# Side-chain variation in a nanobody directed at a bacterial response regulatory domain

The target was a bacterial response regulatory domain-containing protein.

Target sequence: MLAAHDNARGKIGMGRKRILCVEDNDSNMRLVSRIVEGEKHEFLGATDGLTALALVRREQPDLILLDINIPGLNGLDLARRLKTDAGLASIPVIATTANVLLGDRERCLEAGCDEYLPKPLDIRELQSILRSYLGHPAKT

Starting nanobody, numbered sequentially along the chain: QLQLVESGGGLVQAGGSMRLSCAASRNIEDLPMGWHRQAPGKQRELVAKIFSKITYYADSVKGRFTISRDNTKNTVYLQMNSLKVEDTAVYYCAALDVGVNRTYWGQGTQVTVSS

Computed backbone of the complex, before any changes:
Amino acid sequence: MLAAHDNARGKIGMGRKRILCVEDNDSNMRLVSRIVEGEKHEFLGATDGLTALALVRREQPDLILLDINIPGLNGLDLARRLKTDAGLASIPVIATTANVLLGDRERCLEAGCDEYLPKPLDIRELQSILRSYLGHPAKT
Amino acid sequence: QLQLVESGGGLVQAGGSMRLSCAASRNIEDLPMGWHRQAPGKQRELVAKIFSKITYYADSVKGRFTISRDNTKNTVYLQMNSLKVEDTAVYYCAALDVGVNRTYWGQGTQVTVSS
């Protein structure tokens, strides 16, 4: 028997992906964690941008949820850094922001973010974006 | 296991300068490194962090403190200029090993700024 080299126990198969959430608010982090795990994906959390960058380089996540409003973290500069690094540029970056009124969406997109989600996070919008970028979770 | 040893602390006059060093027991190139401080009766607070040429500073030290690293010496530095009495604290070096999600701390070095 093959021993199933593509067995997804310790390795993520086509339907199970790795998602990094960069967020310093504990309630938002827990909400994202529950949604990601409910979609049958692996959750990684970082509360600041330098930790996030180190995790990206080591773990190569399939998608990044990035709060641009984290205190002490320049989320737009982090997004630019990710998108100008040839080894990381293909990873989708979904910005989250509390201040959508005066151009935060446009600034996120100009920094290279692939999409944005306004806060407070809508569960269905987040699920929809995850499915759009990563495919549907493993079948029921 | 990672060991961190701080050095360079001591007594300095307000307005003066001091450089702290943090020697690591192994290669630190892939680790976020930082300096924290704890003043008497206060909680430990982040001062500065560095990873992959990107730096972060607490607002209270911006423009006065500079974090840097020398990967060939496995050493991180904190250059502190224009020191104030309120910078008096024990300064701790920290390294985050994201692979095992663990923060390693040095034992700290005392910095005392006198007026």

All structures and binding outcomes described here were computed, and none rests on an experimental measurement.

## 1. F51Y

Against the starting design, the first incumbent, the F51Y mutant roughly tied on predicted affinity. The starting design could not be placed reliably on the target, whereas the mutant set Tyr51, in CDR2, against target residues Leu50, Leu53, Ala54 and Arg57. This largely nonpolar helical patch apparently accommodated the ring, but the added hydroxyl brought no clear advantage, and Phe51 was retained.

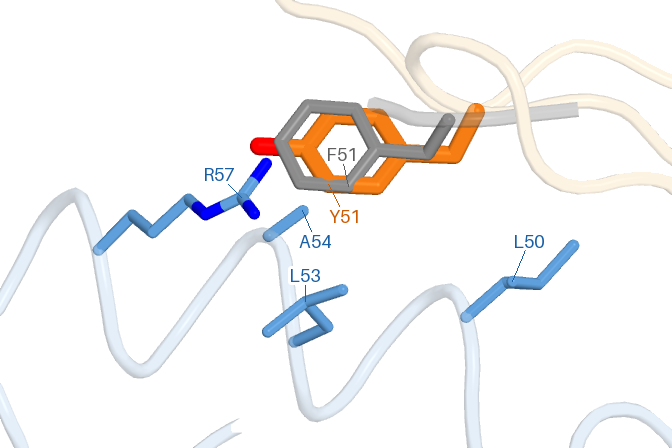
F51Y beside target Leu50, Leu53, Ala54 and Arg57, with the old side chain in gray, the new one in orange and target residues in blue. Each close-up shows one of several predicted models, with close polar atoms joined by dashes; the text follows the consensus of the predictions, so the two can differ.

## 2. K53D

The predicted effect of K53D, relative to the incumbent, was to improve binding. The nanobody now adopted a defined binding mode, although Asp53 in CDR2 made no consistent contact with the target. Exchanging a positive charge for a negative one may have eased the approach to an arginine-rich surface, but direct contacts did not explain the gain. The mutant became the incumbent.

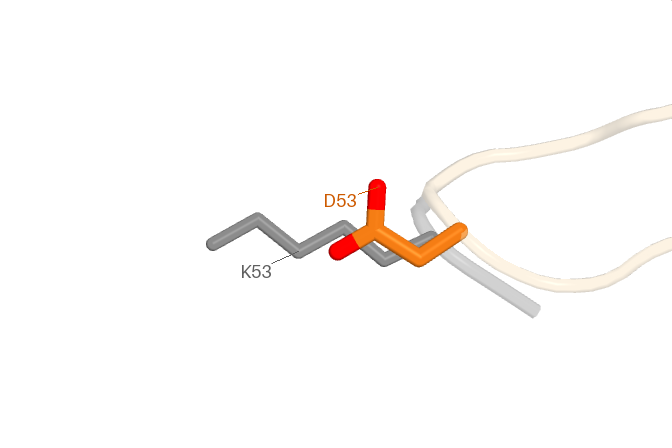
K53D, with no target residue near enough to be drawn.

## 3. F51A

F51A was evaluated for its effect on binding, and the prediction was strongly unfavorable. In the incumbent, Phe51 lay against target Leu50, Leu53, Ala54 and Arg57; with alanine, no reliable complex emerged. A methyl group probably covered too little of the patch that the ring had buried. Phe51 was kept.

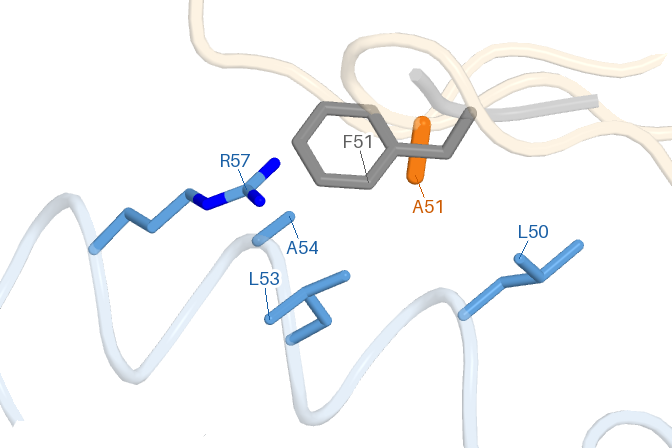
F51A with target Leu50, Leu53, Ala54 and Arg57.

## 4. I54W/V98L

I54W/V98L, compared with the incumbent, was predicted to reduce affinity greatly. Ile54 in CDR2 had contacted target Leu50, Leu73 and Arg81, while Val98 in CDR3 had rested on target Ala54, Leu55 and Arg58. The mutant had no well-defined placement and was discarded. Both mutations added hydrophobic bulk, which suggested crowding, although neither could be blamed individually.

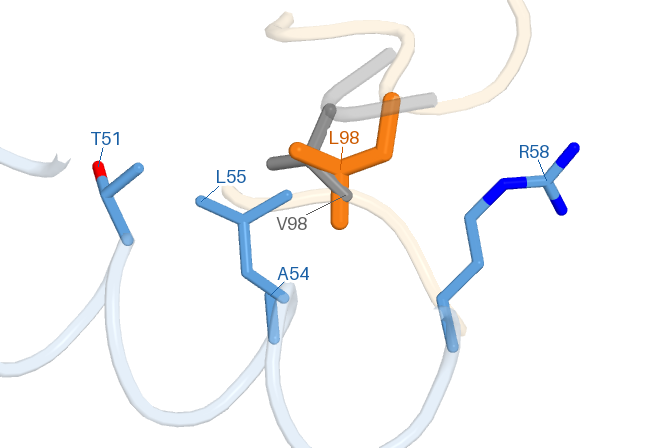
The V98L mutation with target Thr51, Ala54, Leu55 and Arg58.

## 5. S52E

For S52E, computed affinity was higher than the incumbent's. Ser52 in CDR2 had only grazed target Arg57, whereas Glu52 lay along that side chain and formed salt bridges with both it and target Arg81. The nanobody's Pro32 also gained contact with target Leu50. A long acidic side chain that engaged both arginines was the likely source of the improvement, and S52E was carried forward alongside K53D.

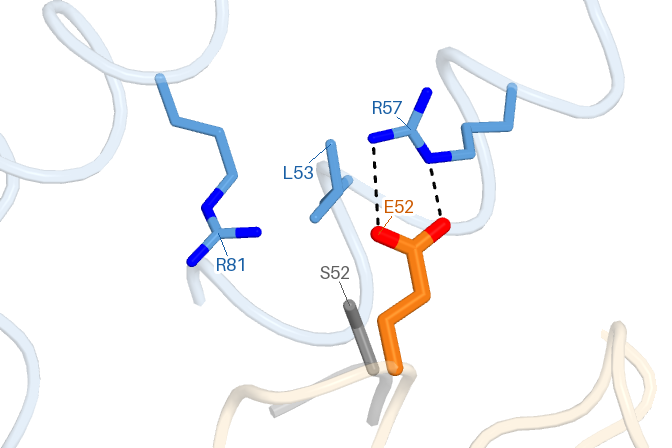
S52E with target Leu53, Arg57 and Arg81.

## 6. F51W/L96Y

Against the incumbent, the F51W/L96Y mutant lost heavily on predicted affinity. Phe51 had occupied the patch around target Leu53 and Ala54, and Leu96 in CDR3 had lightly touched target Thr51. With larger aromatic residues at both positions, the nanobody could not be docked with confidence. Either ring might have been too bulky, and both mutations were dropped.

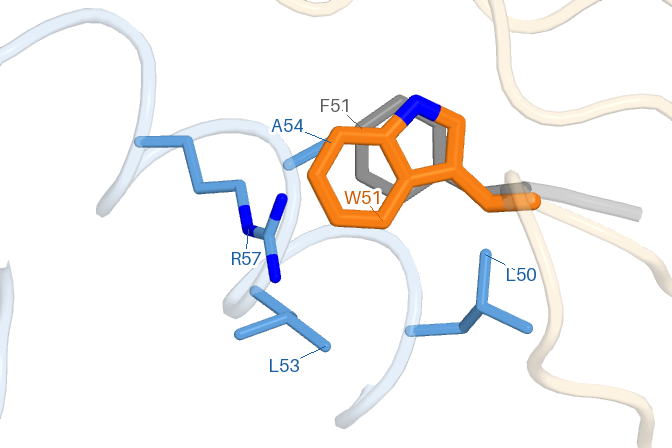
The F51W mutation with target Leu50, Leu53, Ala54 and Arg57.

## 7. G99E

What G99E did to modelled binding was reduce it. Gly99 in CDR3 had made only glancing contact with target Arg58 and Glu59; the new glutamate leaned on Arg58 and formed a salt bridge with it. The contacts alone therefore did not explain the loss. Reduced loop flexibility or repulsion from target Glu59 may have outweighed the new ion pair. Glycine was retained.

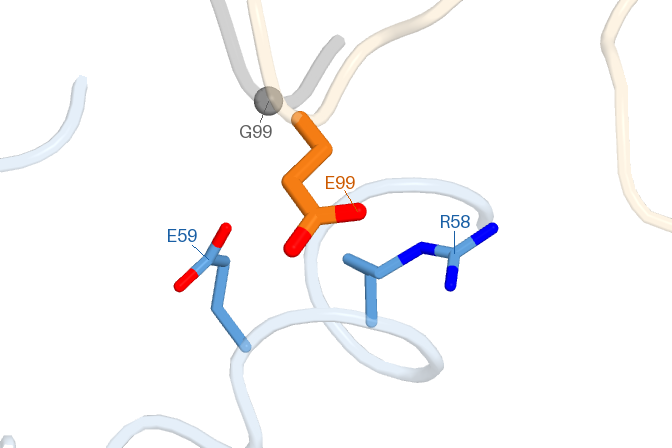
G99E with target Arg58 and Glu59.

## 8. E52D

When E52D was assessed for binding, the prediction was unfavorable. The nanobody's Asp52 kept the salt bridge to target Arg57, but lost both the close packing against that residue and the bridge to target Arg81. Being one methylene shorter than glutamate, aspartate apparently supplied the charge without the reach. The incumbent stood.

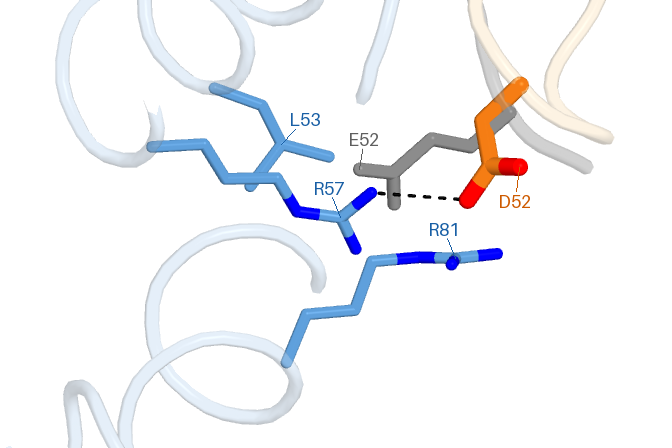
E52D with target Leu53, Arg57 and Arg81.

## 9. I50V/D53I

I50V/D53I was predicted to lower affinity relative to the incumbent. Nanobody position 50 only brushed target Leu50, whether as isoleucine or valine. At position 53, aspartate had by now acquired a salt bridge with target Arg81, which isoleucine replaced with simple packing. The neighboring Ile54 also exchanged its contact with target Arg81 for one with target Leu53. Loss of the ion pair was a plausible cause, though the mutations were not separated, and neither was kept.

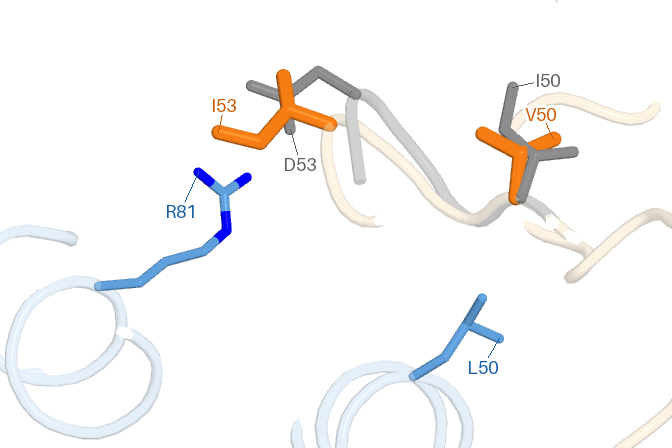
I50V/D53I with target Leu50 and Arg81.

## 10. E52T/I54R

For E52T/I54R, expected affinity was far lower than the incumbent's. Glu52 had bridged target Arg57 and Arg81, and Ile54 had lain against the latter; the mutant yielded no dependable complex and was rejected. Removing an acid while adding a base beside these arginines probably turned attraction into repulsion, but the share of each mutation was unknown.

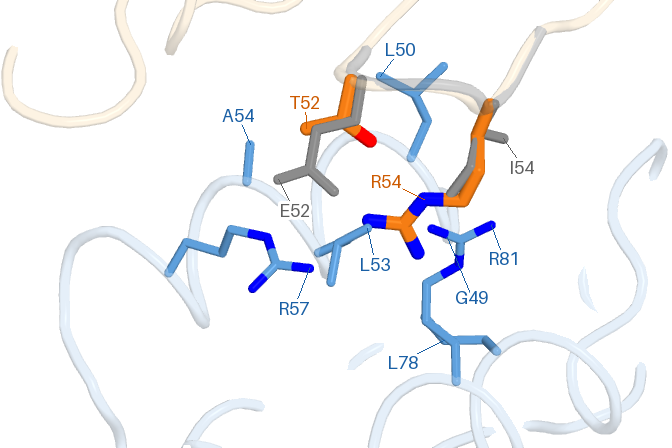
E52T/I54R superimposed on the incumbent's pose, with target residues including Leu50, Leu53, Arg57 and Arg81.

## 11. E52R

Against the incumbent, E52R lost by a wide margin on computed affinity. The carboxylate that had paired with target Arg57 and Arg81 gave way to a positive group, and the binding mode became uncertain. The loss exceeded that for aspartate, consistent with like charges repelling at this site. Glu52 remained.

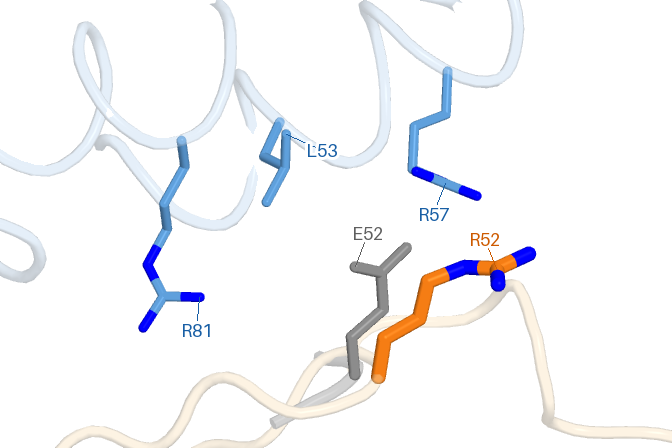
E52R with target Leu53, Arg57 and Arg81.

## 12. F51V

The predicted effect of F51V was to weaken binding severely. Phe51 had spanned target Leu50, Leu53, Ala54 and Arg57, whereas the valine mutant, like the alanine mutant, found no convincing position on the target. Hydrophobic character seemed insufficient in so short a side chain, and the mutation was set aside.

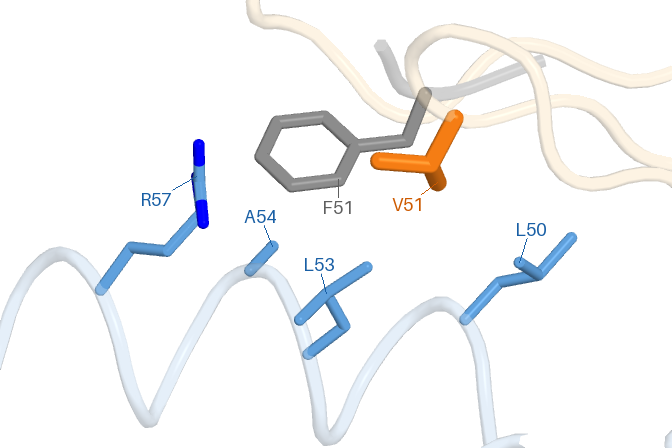
F51V with target Leu50, Leu53, Ala54 and Arg57.

## 13. F51L

F51L was evaluated against the incumbent, and its computed effect on binding was unfavorable. The nanobody's Leu51 preserved the contacts with target Leu50, Leu53 and Ala54 but no longer reached Arg57. The penalty was smaller than for alanine or valine, suggesting that leucine filled much of the site but lacked the ring's extended, flat surface. Phe51 was again retained.

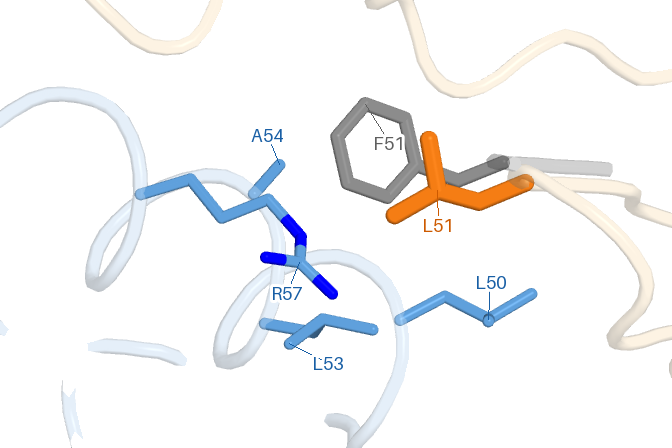
F51L with target Leu50, Leu53, Ala54 and Arg57.

## 14. P32V/Y56D

P32V/Y56D, compared with the incumbent, was predicted to enhance affinity. In CDR1, Pro32 had touched target Leu50 and Ala54, while Val32 touched only Leu50. In CDR2, Asp56 sat against target Gly72, as Tyr56 had done. These contacts offered no evident explanation. Altered loop geometry or a more negative net charge might have helped, but neither mutation could be credited alone. Both passed into the new incumbent.

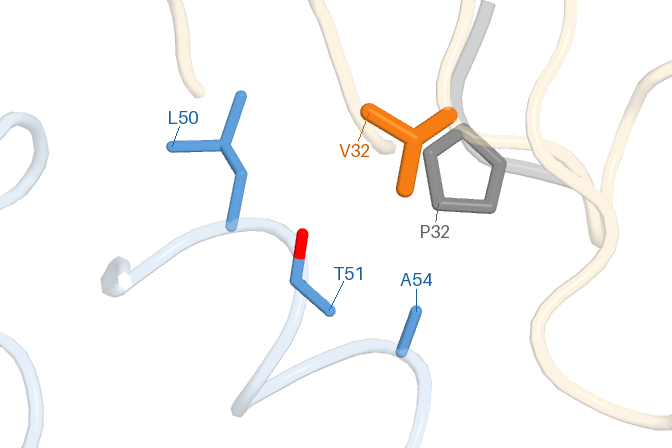
The P32V mutation with target Leu50, Thr51 and Ala54.

## 15. E52N

For E52N, predicted affinity was lower than the incumbent's. Asn52 merely skimmed target Arg57 and made neither of the glutamate's salt bridges. Elsewhere in the nanobody, Phe51 lost contact with target Leu50, and Asp53 lost its bridge to target Arg81. The shorter, neutral amide thus appeared to loosen the surrounding loop's fit as well, and it was not adopted.

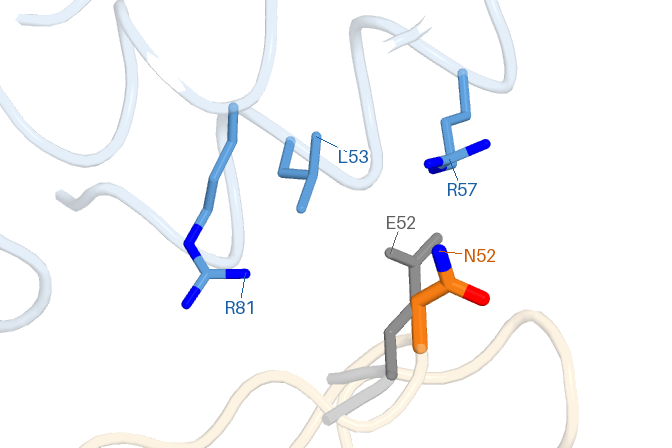
E52N with target Leu53, Arg57 and Arg81.

## The final design and the target's preferences

The best design was P32V/S52E/K53D/Y56D, which had a confidently modelled interface and was predicted to bind far better than the starting nanobody.

Final sequence: QLQLVESGGGLVQAGGSMRLSCAASRNIEDLVMGWHRQAPGKQRELVAKIFEDITDYADSVKGRFTISRDNTKNTVYLQMNSLKVEDTAVYYCAALDVGVNRTYWGQGTQVTVSS

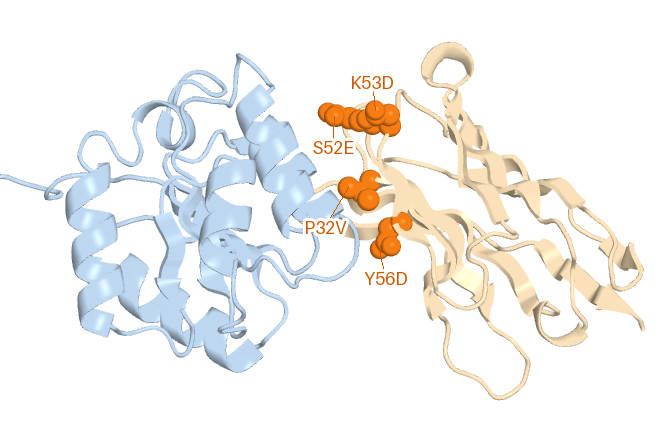
The final complex, with the target in pale blue, the nanobody in pale orange and side chains that differ from the start as orange spheres.

The predictions favored an interface carried mainly by CDR2, combining nonpolar packing with acidic partners for the target's arginines. Nanobody position 51 was best served by a single aromatic ring over target Leu50, Leu53, Ala54 and Arg57: phenylalanine, or tyrosine, which tied with it in the starting background. Position 52 favored glutamate, which reached both target Arg57 and Arg81, and position 53 favored aspartate, also paired with Arg81.

Around this core, the nanobody's Ile54 met target Leu50, Leu73 and Arg81, its Val98 met target Ala54, Leu55 and Arg58, and its Leu96 met target Thr51. Its Lys49, never varied, formed a salt bridge with target Asp48. Val32 and Asp56 were favored as a pair.

The predictions argued against small or aliphatic residues at nanobody position 51, shorter, neutral or basic residues at 52, and lysine at 53. Added bulk at 51, 54, 96 and 98 also fared poorly, although it was examined only in double mutants. Acidic residues were not favored everywhere: at position 99, glycine was preferred to a glutamate that formed a new salt bridge.